Designing a minibinder against a type VI secretion protein

The site on this Burkholderiaceae type VI secretion protein poses a mixed chemical problem. Its strands, loops and short helical stretch put greasy side chains right beside charged and polar groups. A helical binder has to cover the former without stranding the latter away from water. Nothing here has been tested at the bench: the structures and all effects on binding are a model's predictions.

The target sequence is: MTDFARKLATWCLTACIAASLGGCAMPSVLSFKGDKVKWDAMAFSASDDVNNNSPVAVDVVFVTDEAMLARIAELPASKWFAGRADLVSTFPKSIGYRSWEFVPGQHLDVPGDTFDRPRVAAAFVFANYAGPGAHRVRIEQFSGRLAVQLDDNTLSVSAVK

The starting binder, 63 residues long, is: DVEEEIEALIRELARAYGRSKAVQRRKLDALVGFYAEHEDRLPEEIRQEYESFRRHFERKLAA

Predicted structure:
Amino acid sequence: MTDFARKLATWCLTACIAASLGGCAMPSVLSFKGDKVKWDAMAFSASDDVNNNSPVAVDVVFVTDEAMLARIAELPASKWFAGRADLVSTFPKSIGYRSWEFVPGQHLDVPGDTFDRPRVAAAFVFANYAGPGAHRVRIEQFSGRLAVQLDDNTLSVSAVK
Amino acid sequence: DVEEEIEALIRELARAYGRSKAVQRRKLDALVGFYAEHEDRLPEEIRQEYESFRRHFERKLAA
């Protein structure tokens, strides 16, 4: 009884200190799920032969809930680009994207602030290649520097040290 | 909207990549002229995108 009461008092004191240090009780912050996008930068590089020597559109897509994730995770790029405007206008709180178009041999460094550091269930890169393939990569890293390589008919995303 | 117009001009230039050099020059000149008129109102990410396209096409059309 004495040891339990002492441990309980310690727990209560700790909880009171944490609450007072918090200032504003914001339990929703602690219950929020997802990954905070904290990239320092994203570098895009298009090979000289990208997309059969043609321009290629690239979207970085942010998904904020699991229902939208289920819709996007198996979607090929061709269907994403065809339907993206309708999807975003219908569900503006569930999905958003940033879009670029690159030409053969182009390089662009994008600062991480560009993406507004959202909290997401998932993030994807889609590239609108004319050739066959899903052309979708799920981004698994939400901090540091990322590189997006656009080759002839291949999209890849990697961490840069 | 200035940001929407600059993005549209960039996109039109990118999509002119496989067209004649005269078309590409015309699109580049339109982009450069619009940018020069409005550059002080553009965020940094759009300025970097613009500079990437301007430098790339100026080299391409000089060859």

The binder meets the target with its first and third helices. Each design is compared with the reference, the best design up to that point. Mutated residues always belong to the binder.

What happens with tryptophan in place of Glu45 and asparagine in place of Ser52? The modelled interaction gets stronger, and this design becomes the reference. Position 45, on the third helix, trades a salt bridge with target Arg98 for packing against Trp100, Leu108 and Pro111, while still touching Thr114. A broad ring plausibly suits that largely nonpolar patch. Asn52 keeps serine's hydrogen bond to the target's His107 backbone. The pose also shifts, so neither mutation can take sole credit.

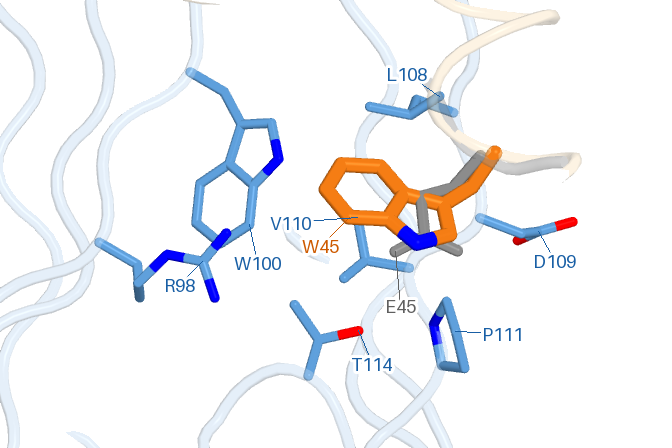
Tryptophan in place of Glu45 near target Arg98, Trp100, Leu108 and Pro111, with the old binder laid onto the new pose, the old side chain gray, the new one orange and target residues blue. In every panel, a dashed line is a polar contact in that particular model; the text goes by what most predictions agree on, which may be fewer bonds.

How does glutamine fare in place of Glu49, a helical turn along? It is predicted to strengthen binding and is carried forward. Glutamate only rested against target Leu108. Glutamine keeps that contact and adds hydrogen bonds to the target's Gln106 and the backbone of Glu101. An amide can donate hydrogen bonds where a carboxylate cannot, which may explain the gain.

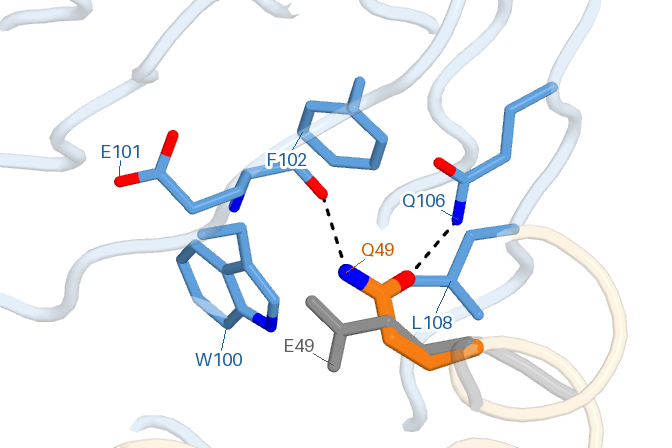
Glutamine in place of Glu49, with target Glu101, Gln106 and Leu108.

And valine in place of Gln49? Computed binding goes down sharply, so glutamine stays. Valine still touches target Leu108, but the hydrogen bonds to Glu101 and Gln106 disappear. Like glutamate before it, valine suggests that contact with the leucine is only part of this position's job.

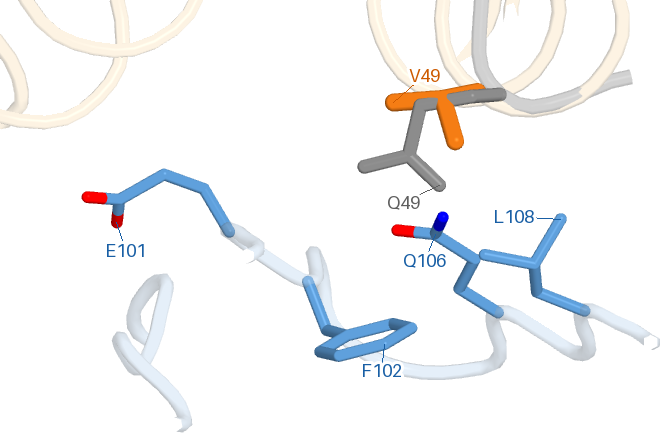
Valine in place of Gln49, with target Glu101, Gln106 and Leu108.

What does arginine do in place of Trp45? This design is predicted to bind far worse. Where tryptophan covered target Trp100, Leu108, Pro111 and Thr114, arginine only grazes Leu108. With either charge faring worse here, the patch appears to favor a large nonpolar surface.

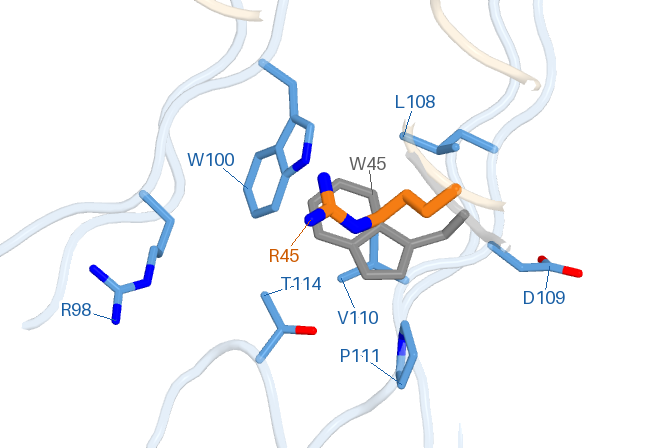
Arginine in place of Trp45, with target Trp100, Leu108, Pro111 and Thr114.

What comes of combining alanine in place of Glu7, arginine in place of Glu44, leucine in place of Phe53 and glutamate in place of Arg55? The set is predicted to be beneficial, and all four mutations enter the reference. Arg44 forms a salt bridge with target Asp113, where glutamate had no lasting contact. Ala7 gives up a salt bridge with target Arg98, and Leu53 loses phenylalanine's packing on Glu101, Phe102 and Val103. Position 55 has no stable partner either way.

The pose moves too, bringing binder Ile10 against target Glu101 and binder Tyr17 against Val103 and Pro104. The new charge pair is an attractive explanation, but this design cannot isolate it.

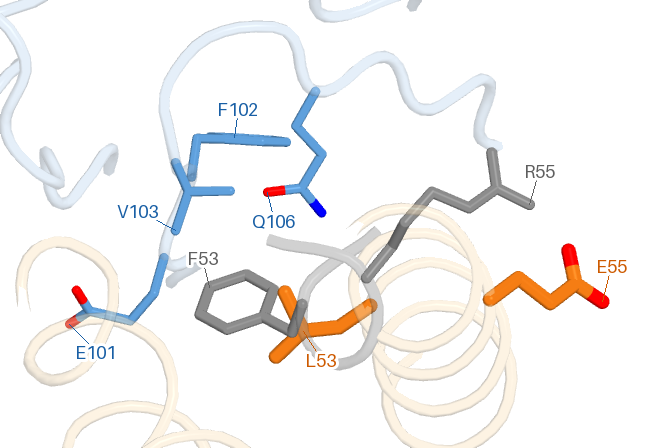
Leucine in place of Phe53 and glutamate in place of Arg55, with target Glu101, Phe102, Val103 and Gln106.

On the first helix, what about lysine in place of Arg11? The swap is predicted to be neutral, and arginine is retained. Both long side chains lie against target Glu101. Lysine also brings its positive charge near target Arg84, at no evident net cost.

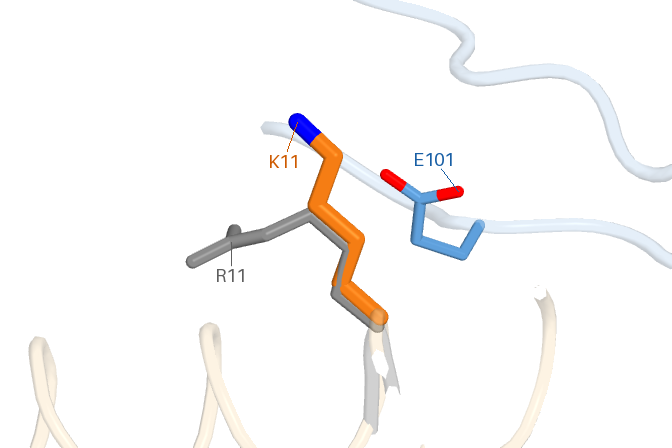
Lysine in place of Arg11, with target Glu101.

How does the third helix take serine in place of His56? The modelled interaction gets weaker. Histidine packed against target Val103 and Gln106, whereas serine hardly reaches Gln106, and binder Asn52 loses its hydrogen bond to that residue. Serine is probably too small to cover this stretch, so histidine remains.

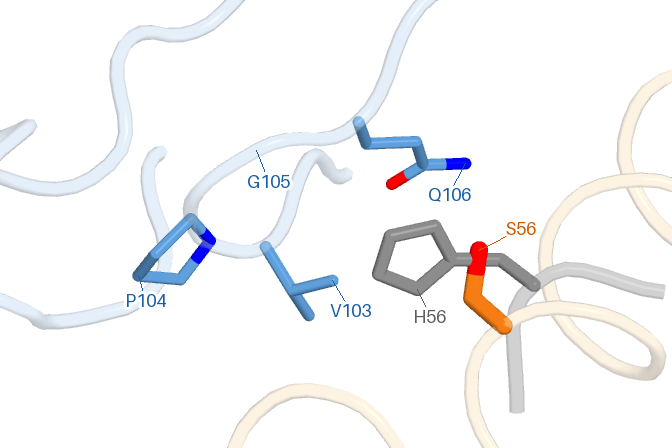
Serine in place of His56, with target Val103, Pro104, Gly105 and Gln106.

What follows from alanine in place of Ile10 together with glutamine in place of Arg11? Computed binding falls steeply, and the pair is dropped. Alanine loses isoleucine's contact with target Glu101. Gln11 hydrogen-bonds to that glutamate and binder Arg15 gains a salt bridge with it, yet these polar contacts do not seem to compensate. Lost packing is a candidate cause, though the mutations came together.

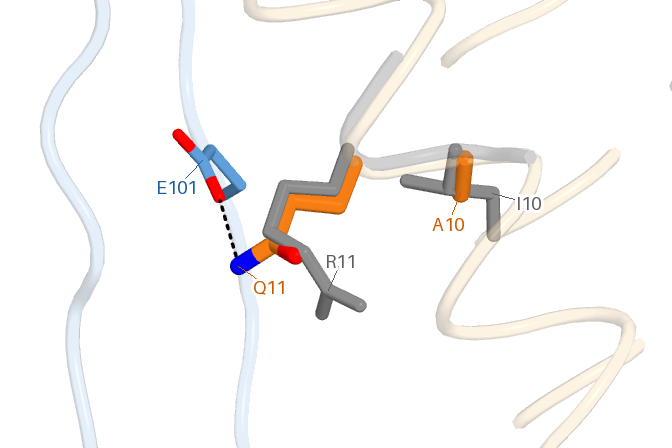
Alanine in place of Ile10 and glutamine in place of Arg11, with target Glu101.

What is the effect of leucine in place of Gln48? It is predicted to bind better, giving a new reference. Both residues sit against target Pro111, but leucine offers the proline ring a purely hydrocarbon partner, likely a better match. Binder Arg44 also settles against Pro111 and Thr114, which may contribute.

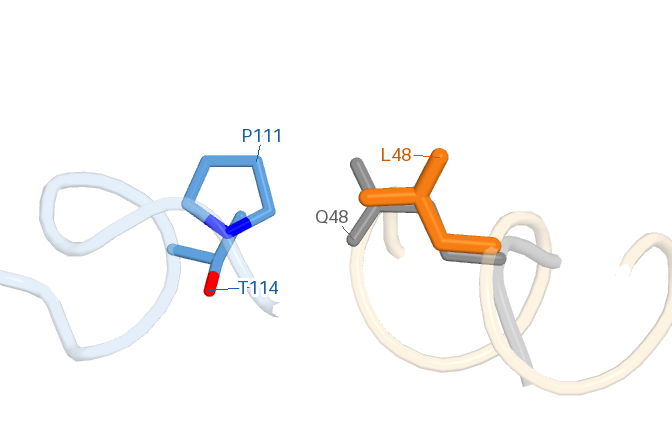
Leucine in place of Gln48, with target Pro111 and Thr114.

What does glutamine in place of Arg11 do alone? Computed binding is essentially unchanged, and the reference keeps arginine. Glutamine preserves the packing on target Glu101 and adds a hydrogen bond to it. This points to the removal of Ile10 as the likelier cause of the earlier pair's decline, although the reference has since changed at position 48.

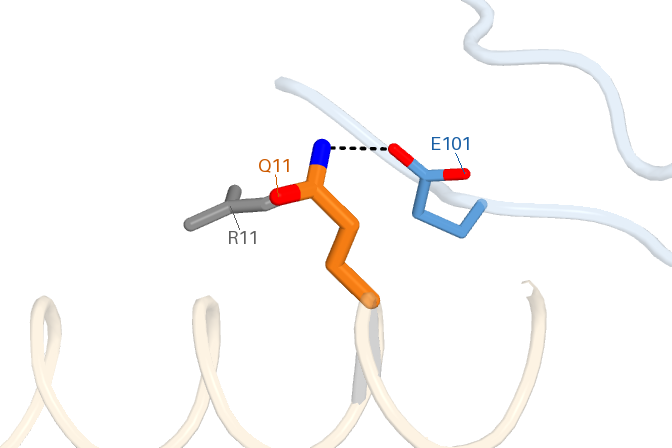
Glutamine in place of Arg11 beside target Glu101, with the old binder laid onto the new pose.

How about valine in place of Arg44 with glutamate in place of Leu53? Together they are predicted to weaken binding greatly. Valine loses the salt bridge with target Asp113 and the packing on Pro111, and only brushes Thr114. Glu53 gains a hydrogen bond to target Gln106, which leucine scarcely touched. Losing arginine could account for the drop, but so could adding an acid at the interface.

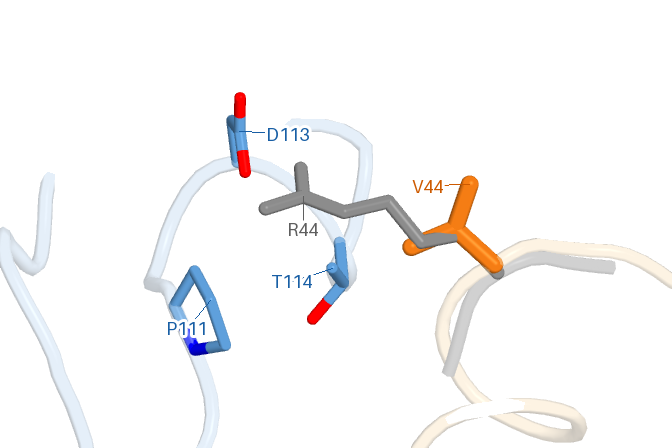
Valine in place of Arg44, with target Pro111, Asp113 and Thr114.

Where do tyrosine in place of Ile10, valine in place of Arg44, isoleucine in place of Asn52 and asparagine in place of Phe57 lead? This design is predicted to bind much worse. It has no reliable placement on the target, so its new contacts cannot be read. The replaced residues had engaged target Glu101, Asp113, the Gln106 to Leu108 strand and Val103, respectively. With changes spread across the interface, no single one can be blamed.

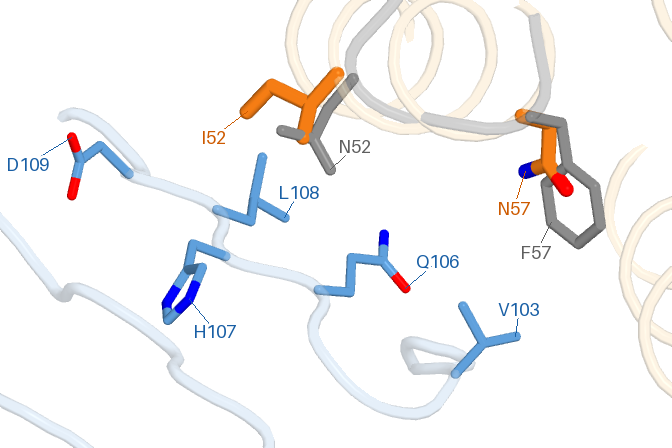
Isoleucine in place of Asn52 and asparagine in place of Phe57, laid onto the earlier design's pose beside target Val103, Gln106, His107 and Leu108.

What happens with glutamate in place of His56? The modelled interaction gets much weaker. Histidine's packing on target Val103 and Gln106 gives way to glancing contact with Val103 and Pro104. Serine also lost this packing, and glutamate's larger penalty may reflect a charge placed beside nonpolar residues.

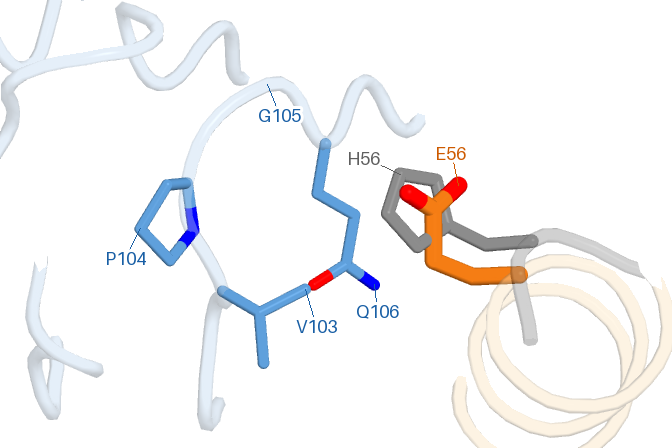
Glutamate in place of His56, with target Val103, Pro104 and Gln106.

What results from valine in place of Ala14, glutamine in place of Asn52, phenylalanine in place of Leu53 and arginine in place of Phe57? The combination is predicted to be strongly deleterious. Val14 packs more fully on target Pro55, Glu101 and Val103, Phe53 meets target Gln106, and Arg57 keeps contact with Val103. However, the longer Gln52 exchanges hydrogen bonds to target Gln106 and the His107 backbone for one to the Asp109 backbone. The pose shifts, and binder Ile10 and Arg11 leave Glu101. Local gains may have come at the expense of the overall fit.

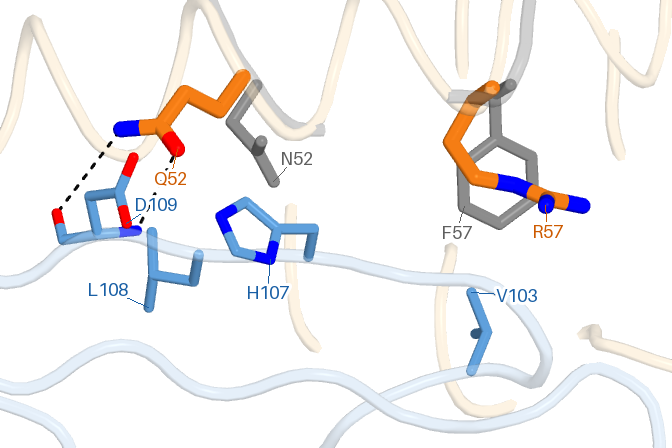
Glutamine in place of Asn52 and arginine in place of Phe57 near target Val103, His107 and Asp109, with the old binder laid onto the new pose.

How do valine in place of Leu48 and leucine in place of Phe57 fare? Computed binding goes down, and neither is kept. Val48 no longer packs on target Pro111, and Leu57 makes only faint contact with target Val103. Both side chains remain hydrophobic but shrink, so lost reach is a reasonable explanation, with each one's share unknown.

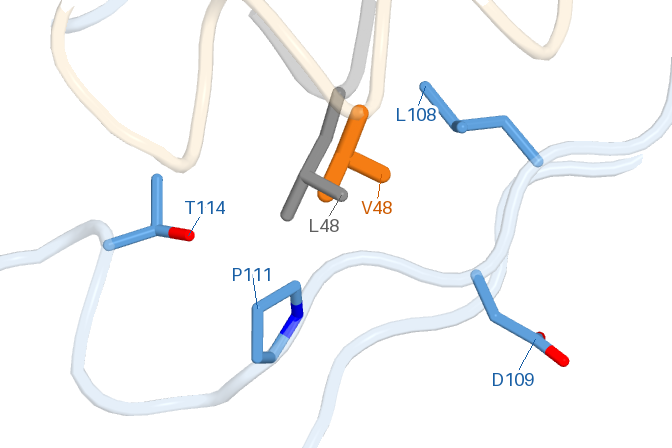
Valine in place of Leu48, with target Leu108, Asp109 and Pro111.

And tyrosine in place of Arg44? It is predicted to weaken binding substantially. Tyrosine lies against target Thr114 but loses the contact with Pro111 and the salt bridge with Asp113. This single mutation supports what the valine designs could only suggest: position 44 seems to need arginine's reach and charge, and bulk is no substitute.

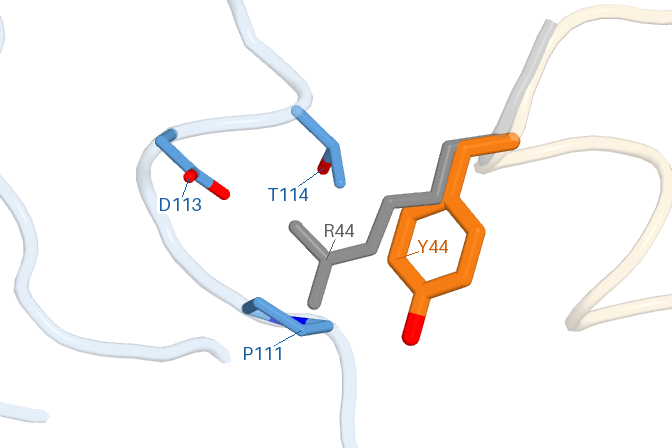
Tyrosine in place of Arg44, with target Pro111, Asp113 and Thr114.

What does aspartate do in place of Asn52? The design is predicted to bind far worse. Asparagine hydrogen-bonded to target Gln106 and the His107 backbone and packed on Leu108, while aspartate only skims Gln106 and His107. Their shapes are nearly identical, so the likely cause is exchanging a hydrogen-bond donor for a charge that is costly to bury.

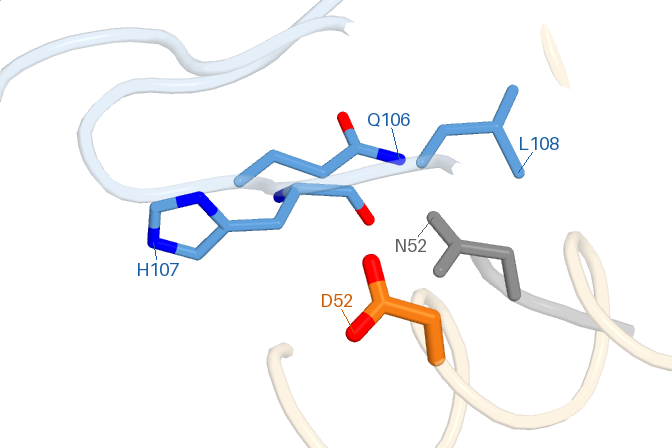
Aspartate in place of Asn52, with target Gln106, His107 and Leu108.

The best design overall is the reference that gained Leu48, which also carries Ala7, Arg44, Trp45, Gln49, Asn52, Leu53 and Glu55. It is predicted to bind far better than the starting binder, and its interface is modelled with confidence.

Its sequence is: DVEEEIAALIRELARAYGRSKAVQRRKLDALVGFYAEHEDRLPRWIRLQYENLREHFERKLAA

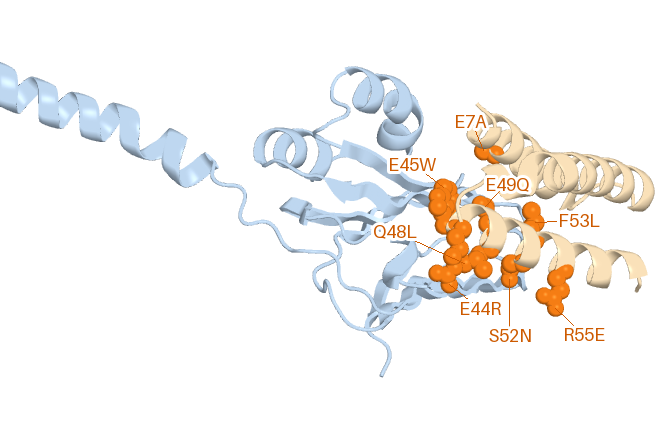
The whole final complex, with the target pale blue, the binder pale orange and side chains that differ from the start as orange spheres.

The predictions favor a third helix that matches the target's changing chemistry. At one end, that means arginine at 44 for target Asp113, tryptophan at 45 against Arg98, Trp100 and Thr114, and leucine at 48 on Pro111. In the middle, they favor neutral amides. Asn52 hydrogen-bonds to target Gln106 and the His107 backbone, and Gln49 outperforms glutamate and valine, although in the final model it packs on target Trp100 without its earlier hydrogen bonds.

At the other end, His56 and Phe57 cover target Val103, with firmer evidence for the histidine. From the first helix, Tyr17 meets target Val103 and Pro104, Ile10 appears worth keeping against Glu101, and position 11 tolerates arginine, lysine or glutamine.

The predictions argue against acids at 49, 52 and 56, either charge at 45, tyrosine at 44, and shortening the side chains that reach the target's nonpolar patches. They also caution against judging a design by a new hydrogen bond or salt bridge without checking what packing it gives up.